# Shaping a minibinder for a Pseudomonas helix-turn-helix protein

Our target is a helix-turn-helix domain-containing protein from Pseudomonas: MSKLVRLTHACLSEIITLSPPYNPLEKLSTREVEVLKWVADGKTGEVIGKVLCVTERTVTHHTVNIMQKLNATNKTAAAVKAALLGII

We start from this 72-residue minibinder: SRRIERVAEQVLLGLSQYVKRGLSIREAISRVRRDWRRSGDPDADVADAMLSYIAPDDRILAVVDRFARALN

Co-folded model of the target and the binder:
Amino acid sequence: MSKLVRLTHACLSEIITLSPPYNPLEKLSTREVEVLKWVADGKTGEVIGKVLCVTERTVTHHTVNIMQKLNATNKTAAAVKAALLGII
Amino acid sequence: SRRIERVAEQVLLGLSQYVKRGLSIREAISRVRRDWRRSGDPDADVADAMLSYIAPDDRILAVVDRFARALN
Repeated sequence: MSKLVRLTHACLSEIITLSPPYNPLEKLSTREVEVLKWVADGKTGEVIGKVLCVTERTVTHHTVNIMQKLNATNKTAAAVKAALLGII
Repeated sequence: SRRIERVAEQVLLGLSQYVKRGLSIREAISRVRRDWRRSGDPDADVADAMLSYIAPDDRILAVVDRFARALN
């Protein structure tokens, strides 16, 4: 792991410690984590559905639940928040 | 995710550059957000989300400054 990557992780960890509290009462399911990892990679709901062998509608259902659990306004913001918290 | 990691690296580098030039953390956040929006980078939405989670707090300034110094 490069020096830049290690420093970035350390810095992000400190920044998230100073951020507003995350709601710890609603954990993401295993499937929700899988969906969110692909969202973090920039994949569309259609592509995620193909990769996970589910319908795009099912992916949207997971995405809506993820956004609610993380109190995020959109799926990209949810993915960013999860990454900063170490969930994904 | 390498996508989010890449954006995080670039956001932190951008913030550190403005902080070194004497901008407040609030001003640095604004300038980095503007730079990403002007760049045409397809991941500008990731950067915007990341920046929105960064409080304009002096404690964040210290973290960014340490990041910048450690890169030397």

The site is mostly helical. It includes the target's N-terminal stretch from Lys3 to Leu18, a patch around Ala40 and Asp41, and a largely nonpolar surface from Thr76 to Leu84. Binder helices 1, 3 and 4 face it.

Every structure and outcome here is a model's prediction, plausible but untested by experiment. We compare each variant with the parent, the best design so far, and name replacements by binder position.

## 1. Positions 9, 45 and 63

We begin with p.Glu9Lys, p.Asp45Leu and p.Val63Ile. Glu9 lies against target Leu4 and Thr8, Asp45 hydrogen-bonds to target Thr76, and Val63 meets target Cys11, Glu14 and Ile15.

Computed binding goes down. Ile63 keeps the same neighbours, but Lys9 loses Thr8 and Leu45 cannot make the hydrogen bond. Either loss could contribute.

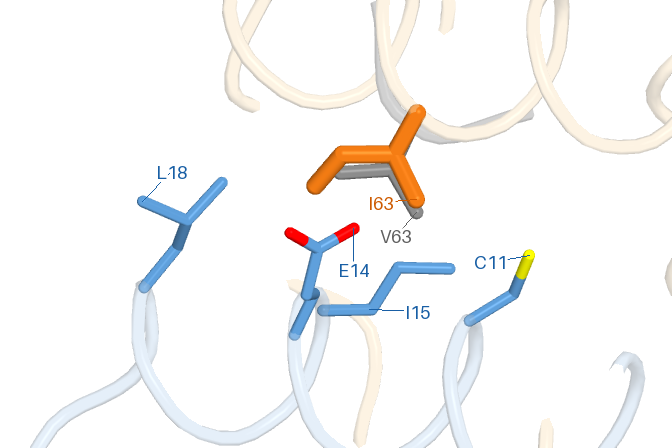
Here is p.Val63Ile beside target Cys11, Glu14, Ile15 and Leu18, with the old side chain gray, the new one orange and target residues blue. The close-ups each come from a single predicted structure, whose polar contacts are dashed; the text follows the consensus of the predictions, so the two can differ.

## 2. Position 48

Next, p.Asp48Glu lengthens an acid in helix 3 that has no lasting target contact.

The replacement is predicted to be harmless, and the parent stays. Glu48 also makes no stable contact and keeps the charge, so little seems to change.

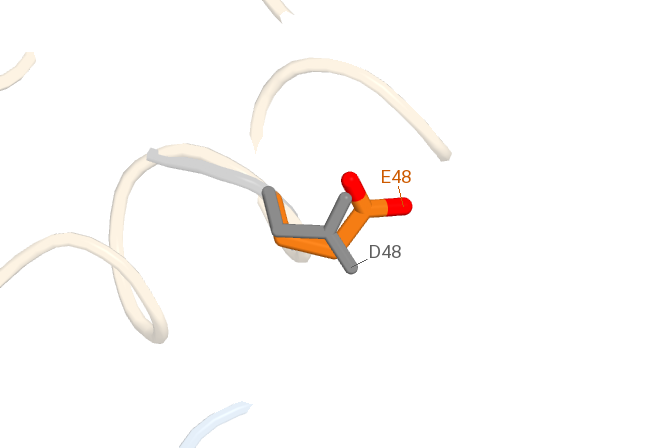
This is p.Asp48Glu, with no target residue near enough to draw.

## 3. Positions 12, 45 and 53

Now take p.Leu12Asp, p.Asp45His and p.Tyr53Glu. Binder Leu12 touches target Thr8 and Cys11, and Asp45 bonds to target Thr76. Tyr53 covers target Val80, Lys81 and Leu84, hydrogen-bonding to Ser19 and the Ala77 backbone.

This variant ranks far worse, and the model cannot place it reliably. Putting acids on largely nonpolar surfaces is a plausible cause.

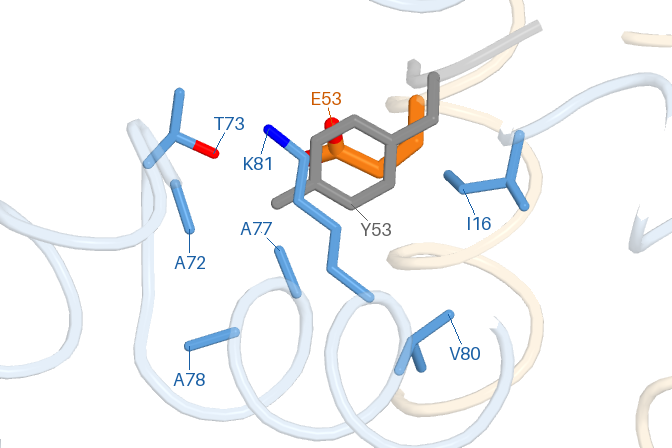
We see p.Tyr53Glu near target Ala77, Val80 and Lys81.

## 4. Positions 8, 46 and 71

With p.Ala8Thr, p.Val46Arg and p.Leu71Gln, we alter light contacts: Ala8 with target Thr8 and Leu12, Val46 with target Thr76 and Val80, and Leu71 with target Leu4 and Leu7.

Predicted affinity is much lower. The new residues at 8 and 46 press closer, while Gln71 only grazes Leu4, and binder Arg3 loses its hydrogen bond to target Ala40. Added bulk may push the binder out of position.

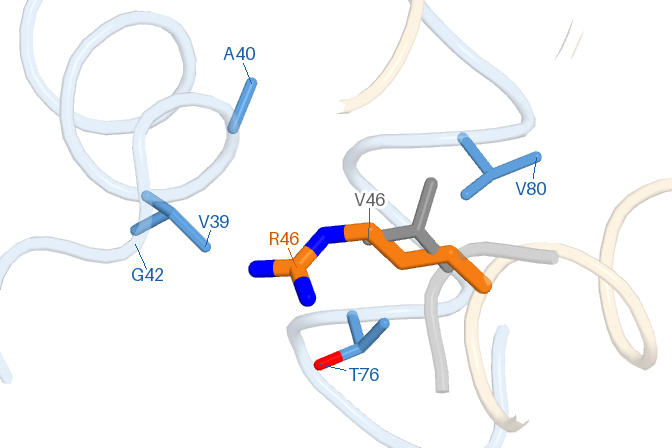
This view shows p.Val46Arg with target Ala40, Thr76 and Val80.

## 5. Positions 5, 19 and 48

Consider p.Glu5Gly, p.Val19Ile and p.Asp48Glu. Only Glu5 engages the target, through a hydrogen bond to His9.

Computed binding goes up, and all three replacements enter the parent. None of the new residues holds a persistent contact, so contacts do not explain the gain. Since p.Asp48Glu alone was neutral, position 5 or 19 is the likelier source.

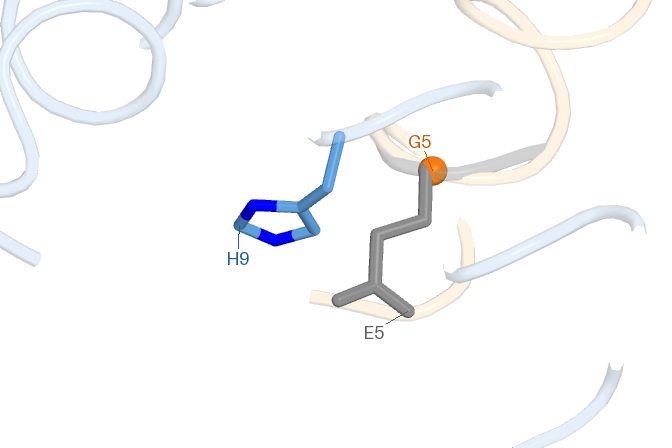
Here p.Glu5Gly appears beside target His9.

## 6. Positions 8, 49 and 71

Next come p.Ala8His, p.Ala49Asp and p.Leu71Tyr. Ala8 skims target Thr8 and Leu12, Ala49 sits against target Ala77 and Val80, and Leu71 meets target Leu4 and Leu7.

The combination is predicted to be very harmful, with no dependable binding arrangement. Crowding by the rings or burial of Asp49 could be responsible.

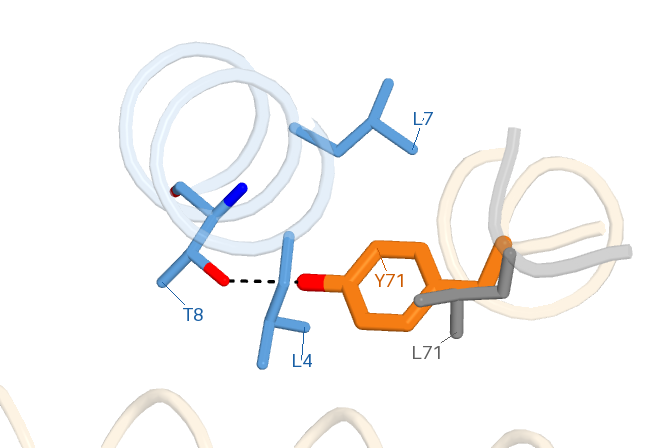
We see p.Leu71Tyr near target Leu4, Leu7 and Thr8.

## 7. Position 12

In helix 1, p.Leu12Lys replaces a side chain resting on target Thr8, Cys11 and Leu12.

Predicted binding is much weaker. Lys12 retains only Cys11, and binder Tyr53 loses target Val80 and its bond to Ala77. A charge probably suits this mostly nonpolar patch poorly.

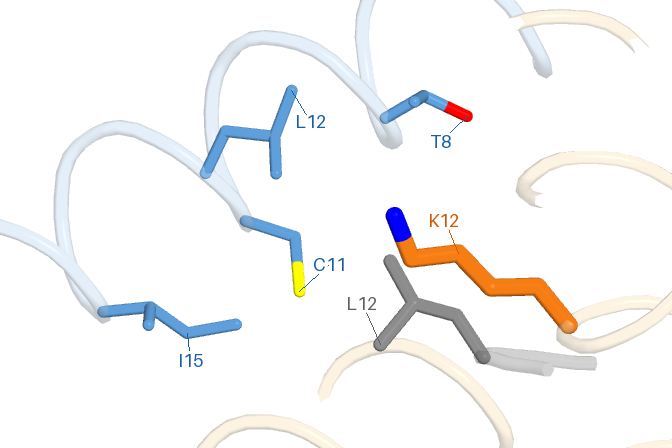
This is p.Leu12Lys among target Thr8, Cys11, Leu12 and Ile15.

## 8. Position 46

The replacement p.Val46Ile adds one carbon to a residue that brushes target Thr76 and Val80.

The variant ranks worse. Ile46 presses on Val80, but binder Ser1 and Ile4 lose packing against target Ala40. As with arginine, a larger side chain here may disturb the neighbouring fit.

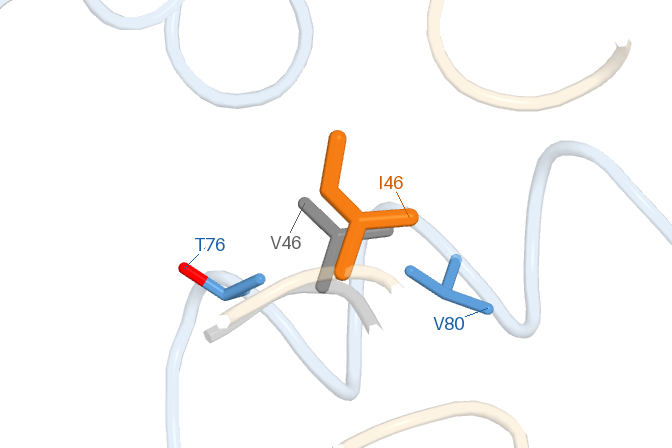
Here p.Val46Ile faces target Thr76 and Val80.

## 9. Positions 12, 67 and 70

We now combine p.Leu12Glu, p.Phe67Met and p.Ala70Asn. Binder Leu12 meets target Thr8, Cys11 and Leu12, while Phe67 spans target Leu4, Leu7, Thr8 and Cys11. Ala70 touches target Leu7 and bonds through its backbone to Lys3.

Predicted affinity is lower, and the binder shifts. Glu12 moves to target Leu4, Met67 keeps only Leu7, and Asn70 grazes Lys3. Lost nonpolar coverage probably lets the binder slide.

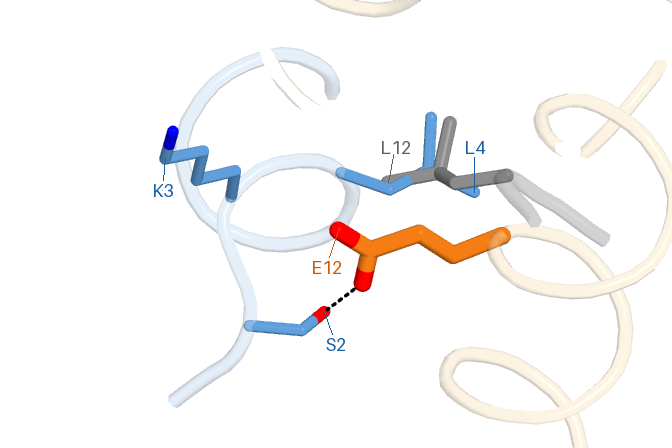
This shows p.Leu12Glu near target Ser2, Lys3 and Leu4, with the old binder overlaid on the new pose.

## 10. Position 53

In helix 3, p.Tyr53Ile replaces the residue that hydrogen-bonds to target Ser19 and Ala77 and covers Val80, Lys81 and Leu84.

Predicted binding is stronger, so this becomes the parent. Ile53 gives up the hydrogen bonds but keeps Val80, Lys81 and Leu84. Elsewhere, binder Leu13 gains target Leu4, Phe67 gains target Ala10 and Glu14, and binder Leu12 loses some contact. A compact hydrophobic side chain may let the helices settle better.

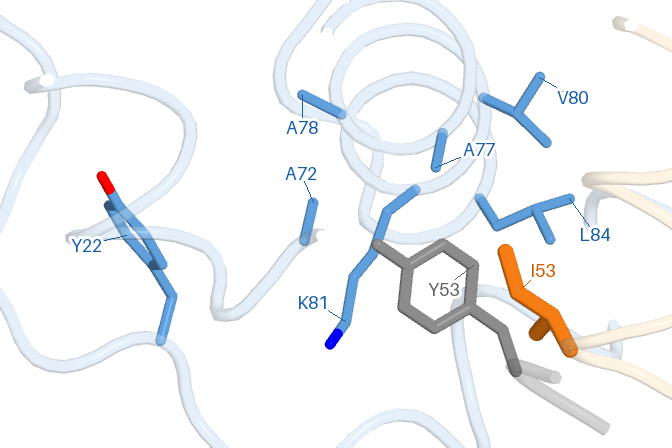
We see p.Tyr53Ile with target Ala77, Val80, Lys81 and Leu84.

## 11. Position 1

At the binder's N-terminus, p.Ser1Glu replaces a residue that hydrogen-bonds to target Asp41 and the Ala40 backbone.

Computed binding drops sharply. Glu1 makes neither bond and only skims these residues, perhaps because Asp41 repels another acid.

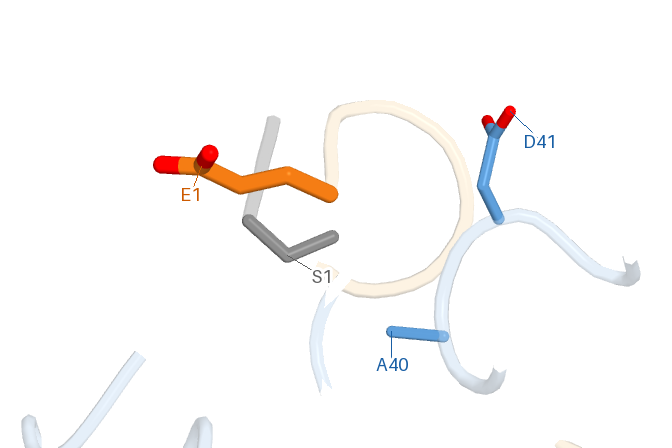
Here is p.Ser1Glu beside target Ala40 and Asp41.

## 12. Positions 4, 5 and 49

Now come p.Ile4Val, p.Gly5Tyr and p.Ala49Trp. Ile4 nestles among target Ala40, Ala79, Val80 and Ala83. Gly5 grazes target Thr8, and Ala49 meets target Ala77 and Val80.

Together they rank far worse. Tyr5 reaches target His9 and Leu12, and Trp49 adds Thr76, but Val4 keeps only Ala40. The rings may hold the binder away, or the shorter valine may underfill its pocket.

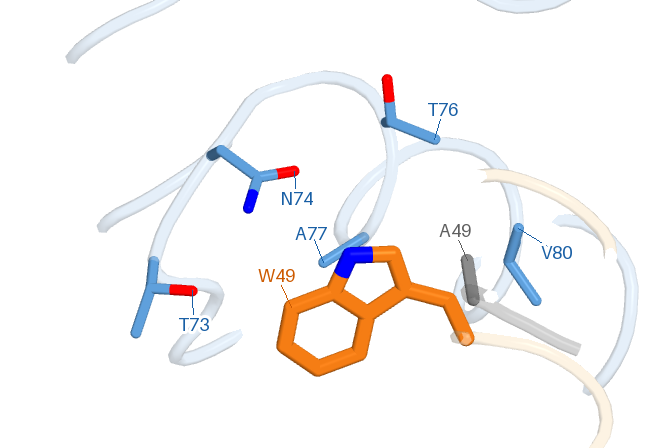
This view shows p.Ala49Trp near target Thr76, Ala77 and Val80.

## 13. Positions 4, 9 and 67

Take p.Ile4Glu, p.Glu9Leu and p.Phe67Leu. Ile4 fills the pocket by target Ala40 and Val80, Glu9 touches target Leu4 and Thr8, and Phe67 covers target Leu7, Ala10, Cys11 and Glu14.

Predicted affinity is far lower, and the complex is too uncertain to read contacts. An acid in a nonpolar pocket is a reasonable suspect, though all three may contribute.

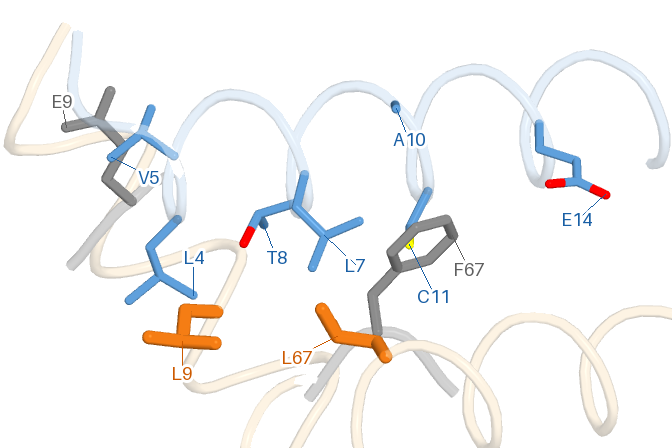
We see p.Phe67Leu and p.Glu9Leu along target Leu4, Leu7, Thr8 and Cys11.

## 14. Position 20

With p.Lys20Glu, we reverse a helix 1 charge that has no regular partner on the target.

Computed binding is about the same, and we keep the parent. Glu20 finds no partner either, suggesting that this position lies outside the interface.

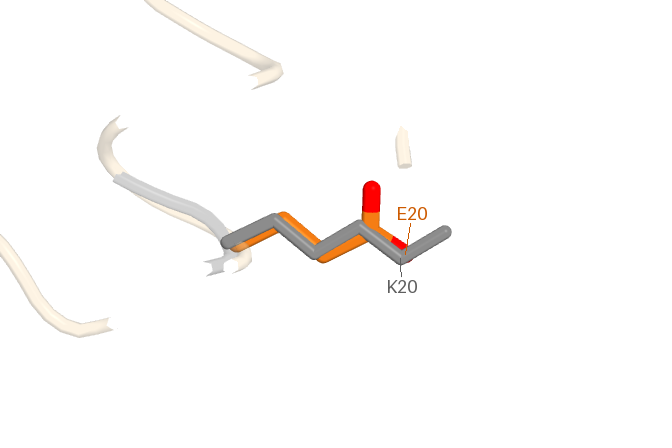
This is p.Lys20Glu, with no target residue within drawing range.

## 15. Position 53

The replacement p.Ile53Thr puts a smaller, polar side chain where isoleucine meets target Val80, Lys81 and Leu84.

It is predicted to be very harmful. Thr53 loses that packing, leaving a backbone hydrogen bond to target Ser19. Both tyrosine and isoleucine cover the patch, so nonpolar reach appears to matter.

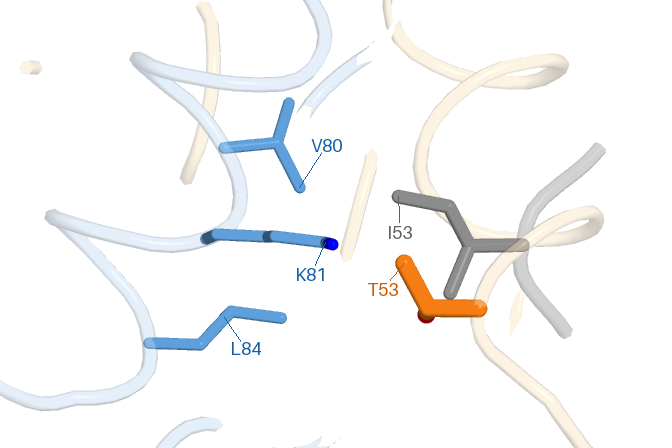
Here p.Ile53Thr faces target Val80, Lys81 and Leu84.

## 16. Position 9

Next, p.Glu9Met removes the charge from the residue lying against target Leu4 and Thr8.

Predicted binding is much weaker. Met9 keeps Leu4 but loses Thr8, as lysine did, and binder Ser1 loses its bond to target Asp41. These changes do not fully explain so large a drop.

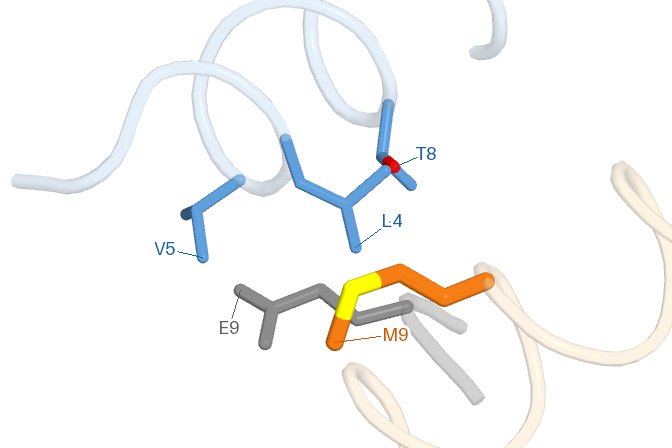
We see p.Glu9Met near target Leu4, Val5 and Thr8.

## 17. Position 3

In helix 1, p.Arg3Ser shortens a residue that hydrogen-bonds to the target's Ala40 backbone and lies along Asp41 and Gly42.

Computed binding goes down steeply. Ser3 holds no lasting contact, probably because it lacks the reach, and it offers no positive charge near Asp41.

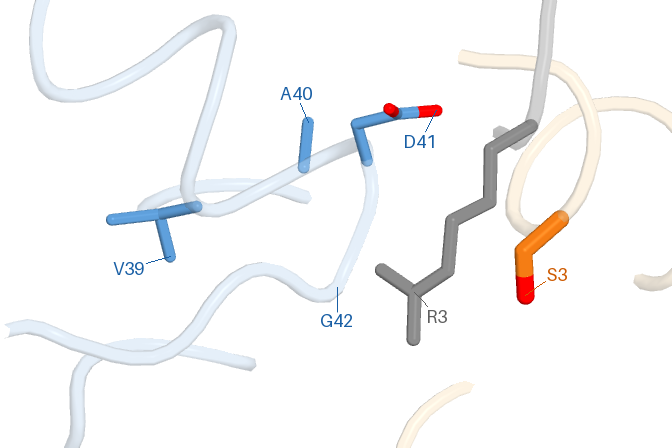
This shows p.Arg3Ser beside target Ala40, Asp41 and Gly42.

## What this target wants

The best design is variant 10, carrying p.Glu5Gly, p.Val19Ile, p.Asp48Glu and p.Tyr53Ile: SRRIGRVAEQVLLGLSQYIKRGLSIREAISRVRRDWRRSGDPDADVAEAMLSIIAPDDRILAVVDRFARALN

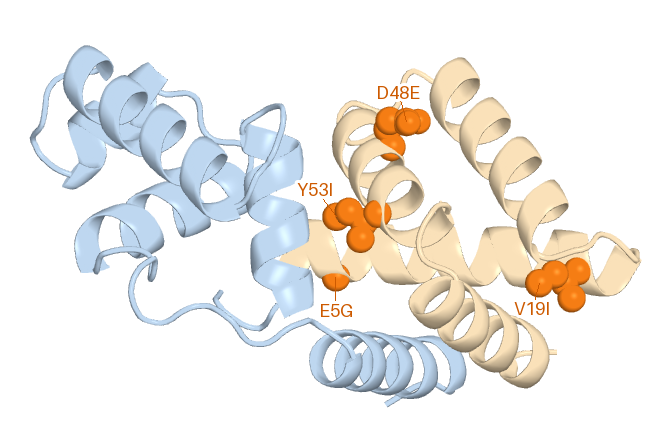
The final complex has the target in pale blue, the binder in pale orange and side chains that differ from the start as orange spheres.

The predictions favor a nonpolar interface with polar anchors at its edge. In the binder, Ser1 and Arg3 supply hydrogen bonds at target Ala40 and Asp41. Ile53 covers target Val80, Lys81 and Leu84, and Leu12 and Glu9 rest on the target's N-terminal helix.

The model also supports hydrophobic Ile4 in its pocket, aromatic Phe67 across the target's N-terminal helix, small Ala8 and Ala49, and Asp45 bonding to target Thr76, although these change only in combinations. Binder Arg66 forms a salt bridge with target Glu14 but is never varied.

At binder positions, the predictions argue against an acid at 1, a short side chain at 3, methionine at 9, a charge at 12, added bulk at 46 and a small polar residue at 53. Positions 20 and 48 appear tolerant of the changes tried. Above all, they favor preserving the fit of the whole interface over adding contact at one spot.